Target, the archaeal large ribosomal subunit protein uL23: MPSIDEQLKARRIILYPITSEKAMTLVERENTITFAVGMNASKMDIRKAVEILYSVKVEDVRTIITHKGYKKAYVRLAEGYSASDLAIRLGMI

Starting antibody Fv: VH: QVQLVQSGAEVKKPGASVKVSCKASGYTLIYHLTHWVRQAPGQGLEWMGWIRAEFGNTNYAQKVQGRVTMTADTSTSTAYMDLRSLRSDDTAVYYCARLYGAYGLDVWGQGTTVTVSS VL: DIVMTQTPLSLSVTPGQPASISCKSSQSLLFSGGKTYLYWYLQKPGQPPQLLIYEVSNRASGVPDRFSGSGSGTDFTLKISRVEAEDVGIYYCMQIRRGTTTFGQGTKVEIK

Predicted complex (target, then binder):
């Protein structure tokens, strides 16, 4: 069980799920959830946060800073964990 | 033990509002969608919408869009459904239910009867 | 918006005999990777609905093995191999897609 401190840190890193058409395609085709994340969050911070908050394993994290000034993370889940199942939990699909 | 306990029955006049509460125990409300579903007398289940308390975002059924507000108070582990501008056809039992990921709506509240009559 | 259509709407069954309920969606419920978020619920008289089947064919905890679900795409079926008195009530299929949830009209099952 993650500590209360670890959970609180994770909530500051994972801001909200992104539900654009591209993001939904990634759920279905690439086992990937897209999040808006803290501007200072590293790929390792994001991996740990997603794993703590949602009890999944992460295969890969890619990040981009958008022209709108927020940071986007593409979080691919490891084999055995379904992005569509997580998307259901998050209200994305 | 996972449980949803709802507020008591309400009698309202047309044009009034009703706010139904749904207190969660045995799990962390913040990470599960809370759905609201109603059932008019002798009729089937009608989905009204959900709230995700973690982000405060909601999704409402088209039929009640504009008249419903769903909120949550994580400090008291309680979800709320506020339905405004009540009409006689809003008479129903109102249920809250937890979405447990892909397992679906696995835990339901006991229901709250709302009667709208002159 | 996805419409869920159940047939029959009412079913009268001799105890011990099988029952079958059909649920048809207006659009395919199949996702990439084979996932389908289709569910069956039983509402016994005077009670809230209770989950029977999740993801088409998986029995929820405590649900007897006489209940089974099947189907794909747009066509889904709930079967009760031997109906018992405790199975009386209204059965609903339910789907989740695109953040929305839709129930079928319900099928009332009673013992004759």
């Amino acid at each position: 069980m993650p500590s209360i401190d670890e959970q609180l840190k994770a909530r500051r890193i994972i801001l909200y799920p992104i539900t654009s058409e591209k993001a939904m395609t990634l759920v279905e085709r690439e086992n990937t959830i897209t999040f808006a994340v803290g501007m200072n969050a590293s790929k390792m911070d994001i991996r740990k946060a997603v794993e703590i908050l949602y009890s999944v394993k992460v295969e890969d994290v890619r990040t981009i800073i958008t022209h709108k000034g927020y940071k986007k993370a593409y979080v691919r889940l490891a084999e055995g964990y379904s992005a569509s199942d997580l998307a259901i939990r998050l209200g994305m699909i | 033990q996972v449980q949803l306990v709802q507020s008591g029955a309400e009698v309202k006049k047309p044009g009034a509002s009703v706010k139904v509460s749904c207190k969660a125990s045995g799990y962390t409300l913040i990470y599960h969608l809370t759905h609201w579903v109603r059932q008019a007398p002798g009729q089937g289940l009608e989905w009204m919408g959900w709230i995700r308390a973690e982000f405060g975002n909601t999704n409402y059924a088209q039929k009640v869009q504009g008249r419903v507000t769903m909120t949550a108070d994580t400090s008291t582990s309680t979800a709320y459904m506020d339905l405004r501008s009540l009409r006689s056809d809003d008479t129903a039992v109102y249920y809250c239910a937890r979405l447990y990921g892909a397992y679906g709506l696995d835990v339901w509240g006991q229901g709250t009867t709302v009667t709208v009559s002159s | 918006d996805i419409v869920m259509t159940q047939t029959p709407l009412s079913l009268s069954v001799t105890p011990g005999q099988p029952a079958s309920i059909s649920c048809k969606s207006s659009q395919s419920l199949l996702f990439s990777g084979g996932k389908t978020y289709l569910y069956w619920y039983l509402q016994k008289p005077g009670q809230p609905p209770q989950l029977l089947i999740y993801e088409v064919s998986n029995r929820a905890s405590g649900v007897p093995d006489r209940f089974s679900g099947s189907g794909s795409g747009t066509d889904f079926t709930l079967k009760i191999s031997r109906v018992e008195a405790e199975d009386v009530g209204i059965y609903y299929c339910m789907q989740i897609r695109r953040g929305t949830t839709t129930f079928g009209q319900g099928t009332k099952v009673e013992i004759k």

The site includes a strand at Leu15 to Pro17, helical residues such as Arg11, Glu21, Glu28 and Tyr54, and the C-terminal stretch from Ser84 to Ile93. Antibody residues carry HC or LC for heavy or light chain, numbered sequentially along each, and unprefixed residues are the target's. Every structure and binding outcome here comes from computation, not experiment. Each step makes swaps in the parent, the best design so far.

Q: What do HC Arg52Asp + LC Tyr37Thr do in CDR-H2 and CDR-L1?

A: The modelled interaction gets far weaker, and the parent stays. HC Arg52 hydrogen-bonds to the Arg89 backbone, while LC Tyr37 bonds to Ser84 and Asp85 and lies against Ile88. The variant cannot be placed reliably, perhaps because the shorter side chains fall short of these partners.

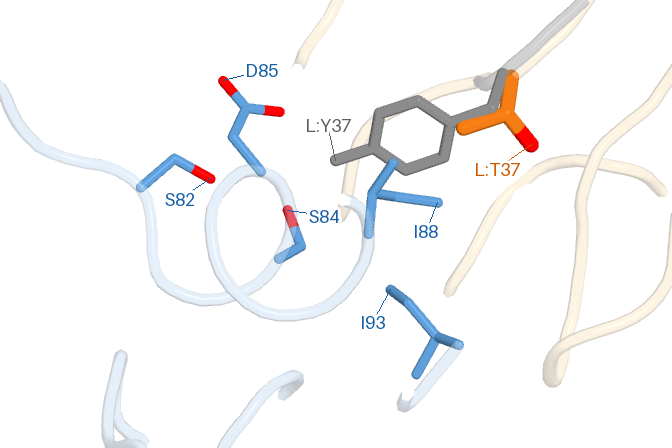
LC Tyr37Thr is overlaid on the parent's pose, old side chain gray and new orange, with target residues including Ser84, Asp85 and Ile88 in blue. These views use one predicted model apiece and draw its polar contacts as dashes; the text goes by what most predictions agree on, which may be fewer bonds.

Q: How do HC Arg52Asn + LC Phe31Ser + LC Ser32Gly fare in the same loops?

A: This is a better predicted binder and becomes the parent. HC Asn52 hydrogen-bonds to the Leu90 backbone, replacing arginine's bond to Arg89. The LC swaps give up packing against Ile93 and a bond to the Glu28 backbone, and LC Gly99 loses its backbone bond to Ile93. A compact amide may suit the Leu90 backbone, but with so much lost, the contacts do not readily explain the gain.

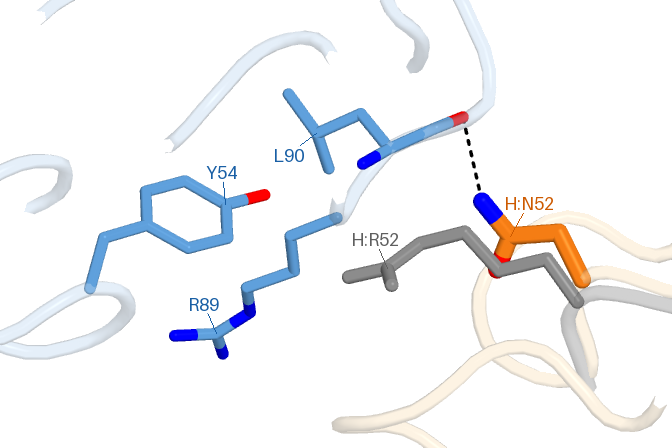
HC Arg52Asn is shown with Tyr54, Arg89 and Leu90.

Q: What follows from HC Tyr31Thr + HC Asn52Met + HC Leu99Ile, one in each heavy-chain CDR?

A: A far poorer predicted binder results and is dropped. In the parent, HC Tyr31 hydrogen-bonds to Gln7 and Arg89, HC Asn52 bonds to Leu90, and HC Leu99 rests on Ile88. Methionine cannot copy the amide's bond, but without a dependable pose no swap can be singled out.

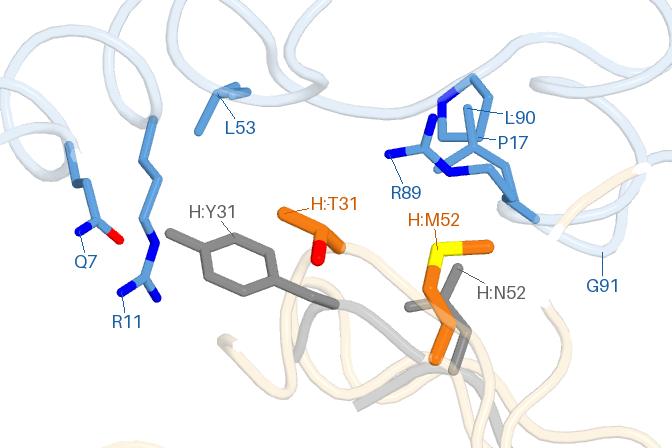
HC Tyr31Thr + HC Asn52Met appear with Gln7, Arg89 and Leu90.

Q: What about HC Phe55Thr + LC Gly32Tyr + LC Arg98Met?

A: The parent stays, as the modelled interaction gets much weaker. HC Phe55 in CDR-H2 covers Leu15, Tyr16 and Pro17, whereas both LC residues only graze the target. The variant's placement is uncertain, and losing the ring over that strand is a plausible cause.

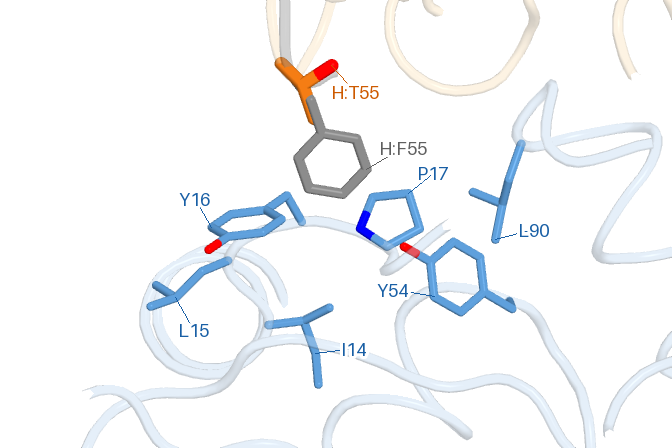
HC Phe55Thr is overlaid on the parent's pose beside Leu15, Tyr16 and Pro17.

Q: How does the design respond to HC Leu33Val + LC Tyr37Arg + LC Arg98Gly?

A: It is a far poorer predicted binder and is set aside, with no trustworthy pose. Beforehand, HC Leu33 meets Gly91, LC Tyr37 engages Asp85 and Ile88, and LC Arg98 makes only glancing contact. LC Arg37 could in principle pair with Asp85, but may cover nonpolar Ile88 less well than a ring.

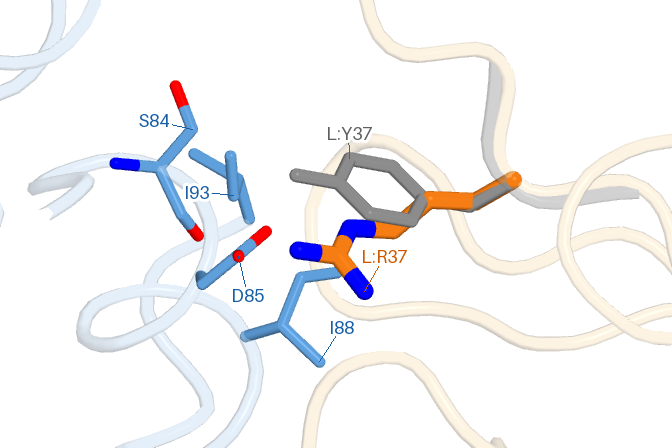
LC Tyr37Arg is overlaid on the parent's pose near Ser84, Asp85 and Ile88.

Q: What does HC Ala102Lys do in CDR-H3?

A: The modelled interaction gets stronger, and the swap is kept. Alanine only brushes Asp85 and Ile88, while lysine lies along Asp85 and forms a salt bridge with it. LC Ser31 also gains contact with Glu28. This lone swap earns the credit, probably because its long, positive side chain reaches an acid that also has the like-charged LC Glu55 nearby.

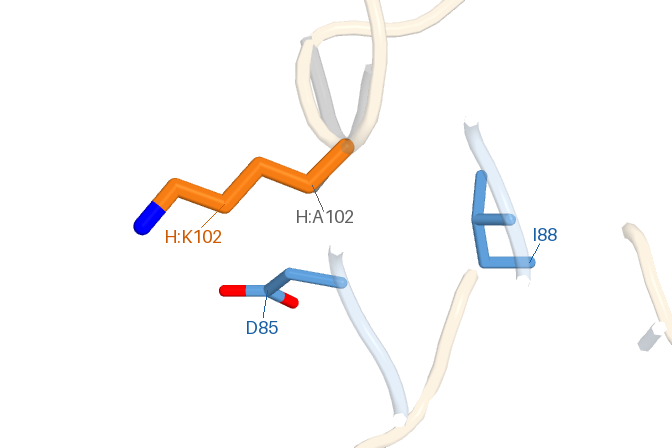
HC Ala102Lys is shown with Asp85 and Ile88.

Q: Where do HC Leu33Lys + HC Asn52Met + LC Ser31Asn lead?

A: They give a much poorer predicted binder, so the parent stands. There, HC Leu33 leans on Leu90, HC Asn52 bonds to its backbone, and LC Ser31 meets Glu28. No clear pose emerges for the variant. Putting a charge beside Leu90 while removing the bonding amide may be costly.

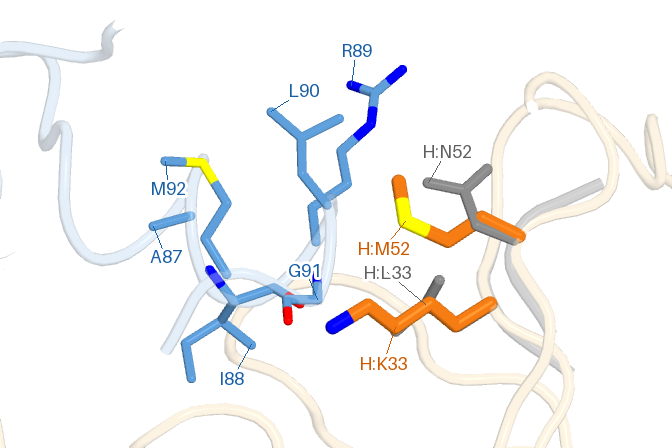
HC Leu33Lys + HC Asn52Met are overlaid on the parent's pose around Leu90 and Gly91.

Q: What is the effect of HC His32Tyr + HC Asn52Ile?

A: The modelled interaction gets far weaker, and neither swap is kept. HC His32 has no lasting target contact, whereas HC Asn52 makes a bond to Leu90 that isoleucine's side chain cannot. That loss is the likelier cause, though the variant's own contacts are uncertain.

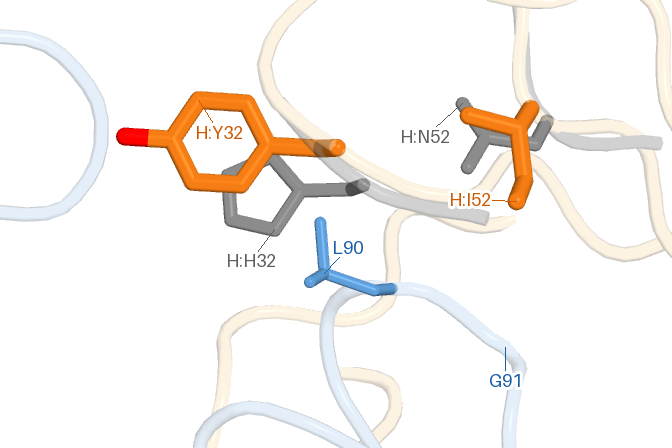
HC Asn52Ile + HC His32Tyr appear with Leu90 and Gly91.

Q: How do HC Tyr31Asp + HC Phe55Ile + LC Ser31Arg compare with the parent?

A: The variant is a far poorer predicted binder and is discarded. The swaps replace the tyrosine bonded to Gln7, the ring over Leu15 to Pro17, and the serine beside Glu28. Losing both aromatics may outweigh any attraction between arginine and Glu28, but there is no reliable pose to check.

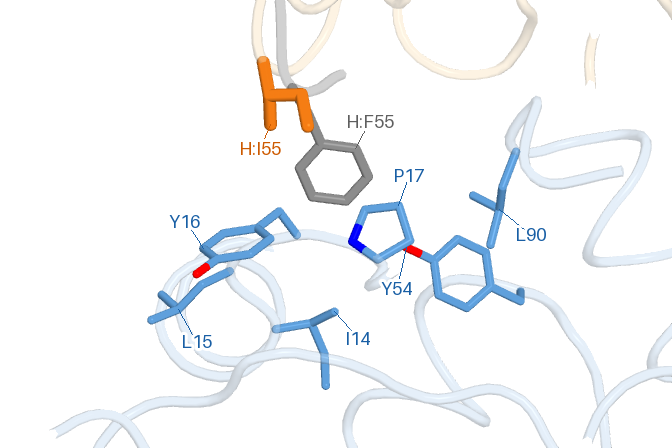
HC Phe55Ile is overlaid on the parent's pose beside Ile14 to Pro17.

Q: What happens with HC Leu99Gln + LC Arg97His, in the two CDR3 loops?

A: The modelled interaction gets stronger, making this the parent. HC Gln99 trades leucine's nonpolar contact with Ile88 for a hydrogen bond to its backbone. LC position 97 skims Ile93 either way, and CDR-L1 loses contacts with Glu28 and Ser84. The new bond plausibly helps, although neither swap is tested alone.

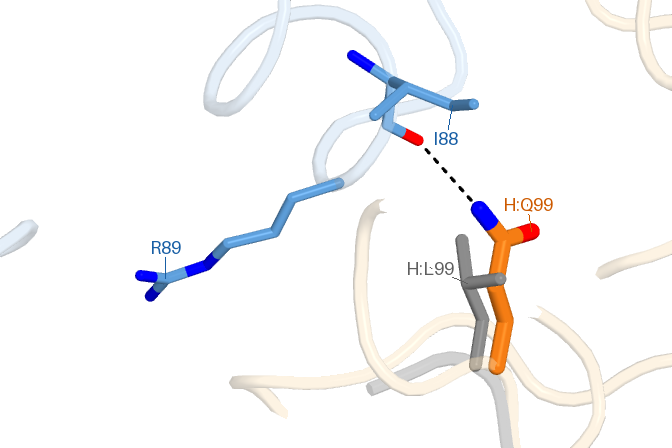
HC Leu99Gln is shown with Ile88 and Arg89.

Q: What comes of HC Glu54Gln + LC Leu29Arg + LC Gly33His, in CDR-H2 and CDR-L1?

A: The result is a better predicted binder, and all three carry forward. Where glycine hardly reaches Glu28, LC His33 hydrogen-bonds to the Val27 and Glu28 backbones and nestles against both residues and Ser84. HC Gln54 keeps the bond to Tyr54 but gives up packing there and a salt bridge to Arg11. LC position 29 stays out of steady contact. The histidine's new foothold probably outweighs the losses.

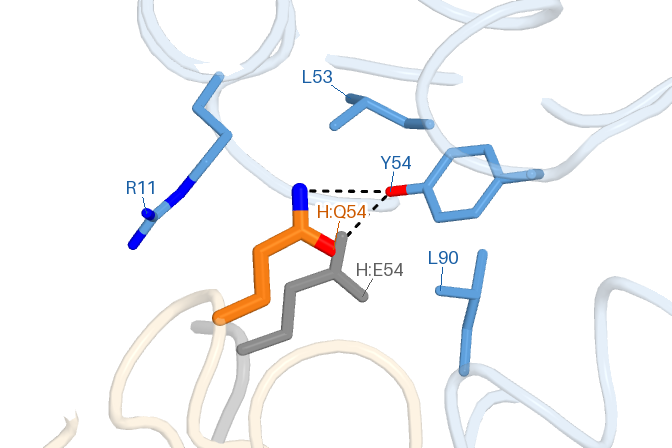
HC Glu54Gln appears with Arg11, Leu53 and Tyr54.

Q: How do HC Gly104Gln + LC Ser31Asn + LC Gly34Val fare in CDR-H3 and CDR-L1?

A: The modelled interaction gets much weaker, and the parent remains. None of the original residues holds a steady target contact and the variant has no dependable pose, so contacts do not explain this. Replacing a flexible glycine might disturb a loop's shape.

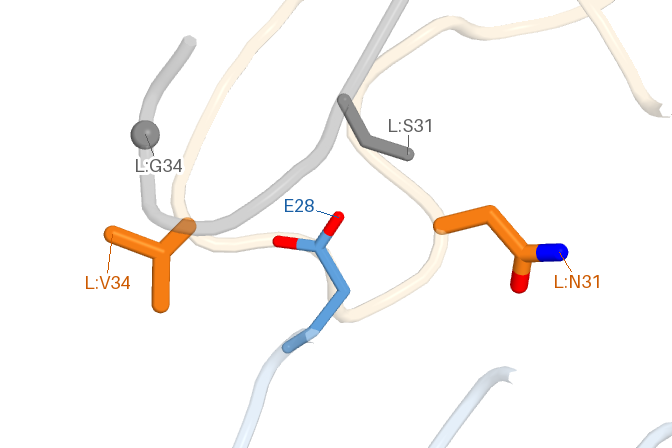
LC Gly34Val + LC Ser31Asn are shown with Glu28.

Q: What do HC Phe55Glu + LC His33Ile + LC Tyr37Lys do?

A: They make a far poorer predicted binder, which is dropped. Each removes an engaged ring: HC Phe55 from Ile14 to Pro17, LC His33 from Val27 and Glu28, and LC Tyr37 from Ser84, Ile88 and Ile93. The variant cannot be positioned with confidence. Charges probably suit those largely nonpolar patches badly, and isoleucine lacks histidine's bonding nitrogens.

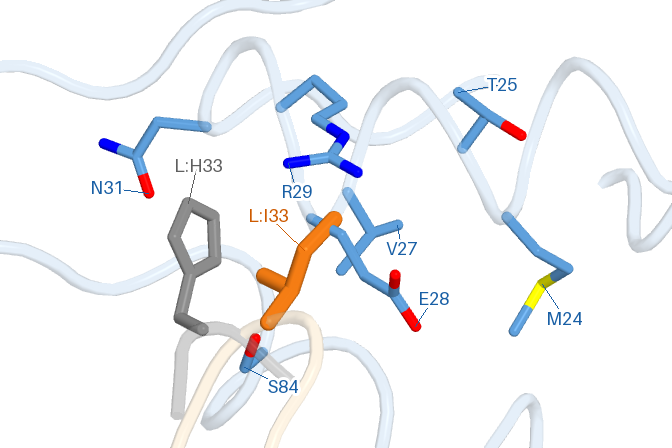
LC His33Ile is overlaid on the parent's pose near Val27, Glu28 and Ser84.

Q: What about HC His32Tyr + LC Gly34Val, in the two CDR1 loops?

A: The modelled interaction is essentially unchanged, and the parent is retained. HC position 32 stays clear of the target, and LC Val34 merely brushes Glu28. This tolerance suggests that the earlier losses involving these swaps come from their companions: HC Asn52Ile in one step, HC Gly104Gln or LC Ser31Asn in the other.

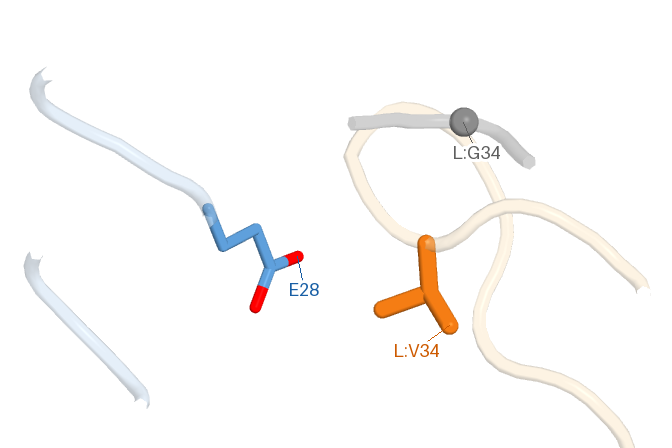
LC Gly34Val appears with Glu28.

Q: How does the design respond to HC Gln54His + LC Tyr39Trp + LC Gly99Pro?

A: It is a poorer predicted binder and is not kept. HC His54 rests against Arg11 instead of bonding to Tyr54. LC Pro99 makes no steady contact, and its neighbour LC Arg98 loses a salt bridge to Glu21 and a backbone bond to Ile93, perhaps because proline constrains CDR-L3. Gains such as LC Trp39 pressing on Ile88 apparently do not compensate.

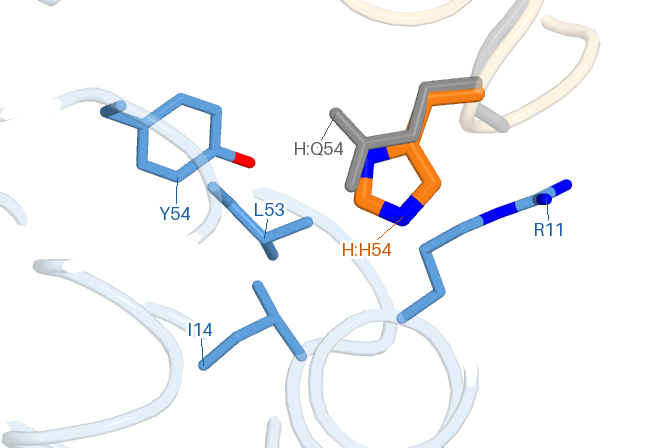
HC Gln54His is shown with Arg11, Leu53 and Tyr54.

Q: What is the effect of HC Phe55Tyr + LC His33Tyr?

A: The modelled interaction gets weaker, so the parent holds. HC Tyr55 still covers Leu15 to Pro17 but loses Ile14, and it bonds to Tyr54 while HC Gln54 stops doing so. LC Tyr33 keeps histidine's packing and adds Ile93, yet lacks the bonds to the Val27 and Glu28 backbones. Rings seem to preserve the pose, with the placement of their polar atoms affecting the fit.

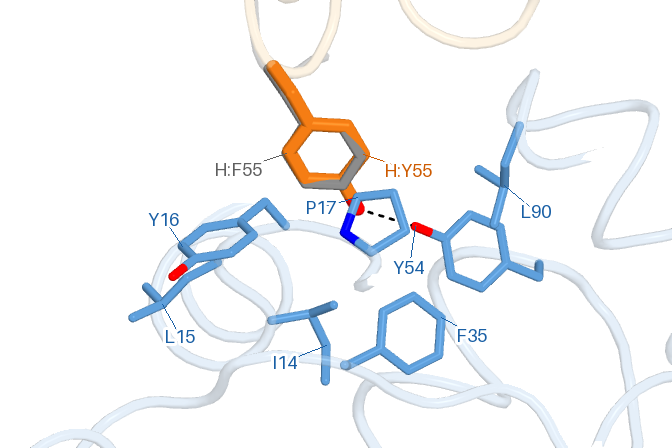
HC Phe55Tyr appears with Ile14 to Pro17 and Tyr54.

Q: Where do HC Phe55Ile + LC His33Leu + LC Ile96Gln lead?

A: A much poorer predicted binder results and is set aside. The swaps remove the ring on the strand, the histidine bonded to Val27 and Glu28, and a nonpolar partner of Ile88. No convincing pose remains, suggesting that hydrophobicity alone cannot replace those rings, though LC Gln96 may share the blame.

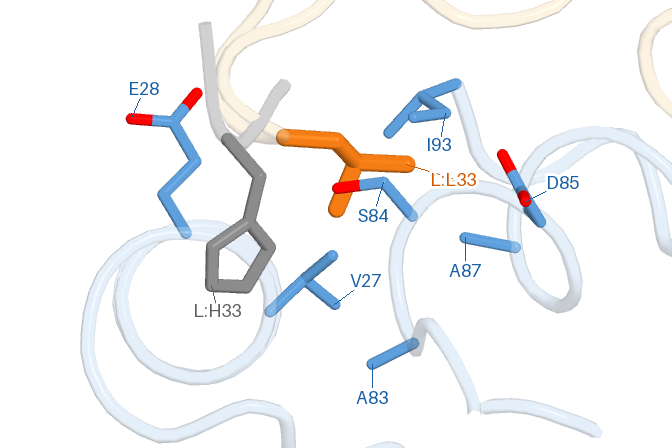
LC His33Leu is overlaid on the parent's pose near Val27, Glu28 and Ser84.

Q: What follows from HC Ile30Glu + HC His32Tyr + LC Arg98Gly?

A: The parent stays, because the modelled interaction gets weaker. HC Glu30 keeps isoleucine's contact with Arg11 and adds a salt bridge, while HC Tyr32 just grazes Arg89. LC Gly98 forfeits the Glu21 salt bridge and the backbone bond to Ile93. Those losses seem to outweigh both the new ion pair and the hydrogen bonds gained by HC Tyr31 and LC Tyr37.

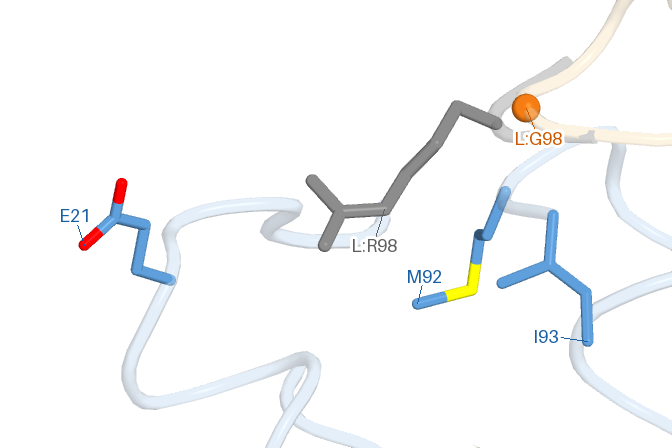
LC Arg98Gly is shown with Glu21, Met92 and Ile93.

The best design overall carries HC Arg52Asn + HC Glu54Gln + HC Leu99Gln + HC Ala102Lys + LC Leu29Arg + LC Phe31Ser + LC Ser32Gly + LC Gly33His + LC Arg97His. It is a far better predicted binder than the start, with a confidently modelled interface.

Its sequence: VH: QVQLVQSGAEVKKPGASVKVSCKASGYTLIYHLTHWVRQAPGQGLEWMGWINAQFGNTNYAQKVQGRVTMTADTSTSTAYMDLRSLRSDDTAVYYCARQYGKYGLDVWGQGTTVTVSS VL: DIVMTQTPLSLSVTPGQPASISCKSSQSRLSGHGKTYLYWYLQKPGQPPQLLIYEVSNRASGVPDRFSGSGSGTDFTLKISRVEAEDVGIYYCMQIHRGTTTFGQGTKVEIK

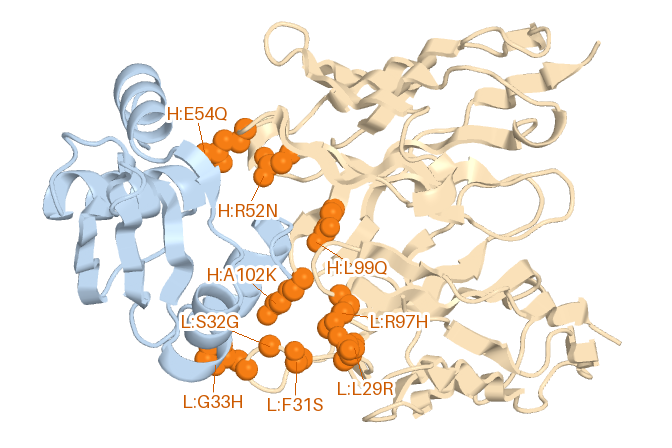
The whole final complex shows the target in pale blue and the binder in pale orange, with side chains that differ from the start as orange spheres.

The predictions favor a binder that surrounds the target's C-terminal stretch. Asp85 takes positive partners, HC Lys102 and LC Lys35, and the former is the only gain traced to a single swap. Ile88 to Gly91 take nonpolar or aromatic cover from LC Tyr37, LC Ile96, HC Leu33 and HC Trp50. Polar side chains that can reach the target's backbone recur in the improved designs: HC Asn52, HC Gln99 and LC His33, although the asparagine's bond is not evident in the final model. Further out, the favored arrangement has HC Phe55 over Ile14 to Pro17, HC Tyr31 bonded to Gln7, HC Gln54 bonded to Tyr54, and LC Arg98 paired with Glu21.

The cautions rest on combined swaps and are less certain. The predictions disfavor removing the rings at HC 31, HC 55 or LC 37, putting hydrophobic or acidic residues at HC 52, replacing LC His33 with side chains that miss its backbone partners, and disturbing LC Arg98, even in exchange for a salt bridge elsewhere.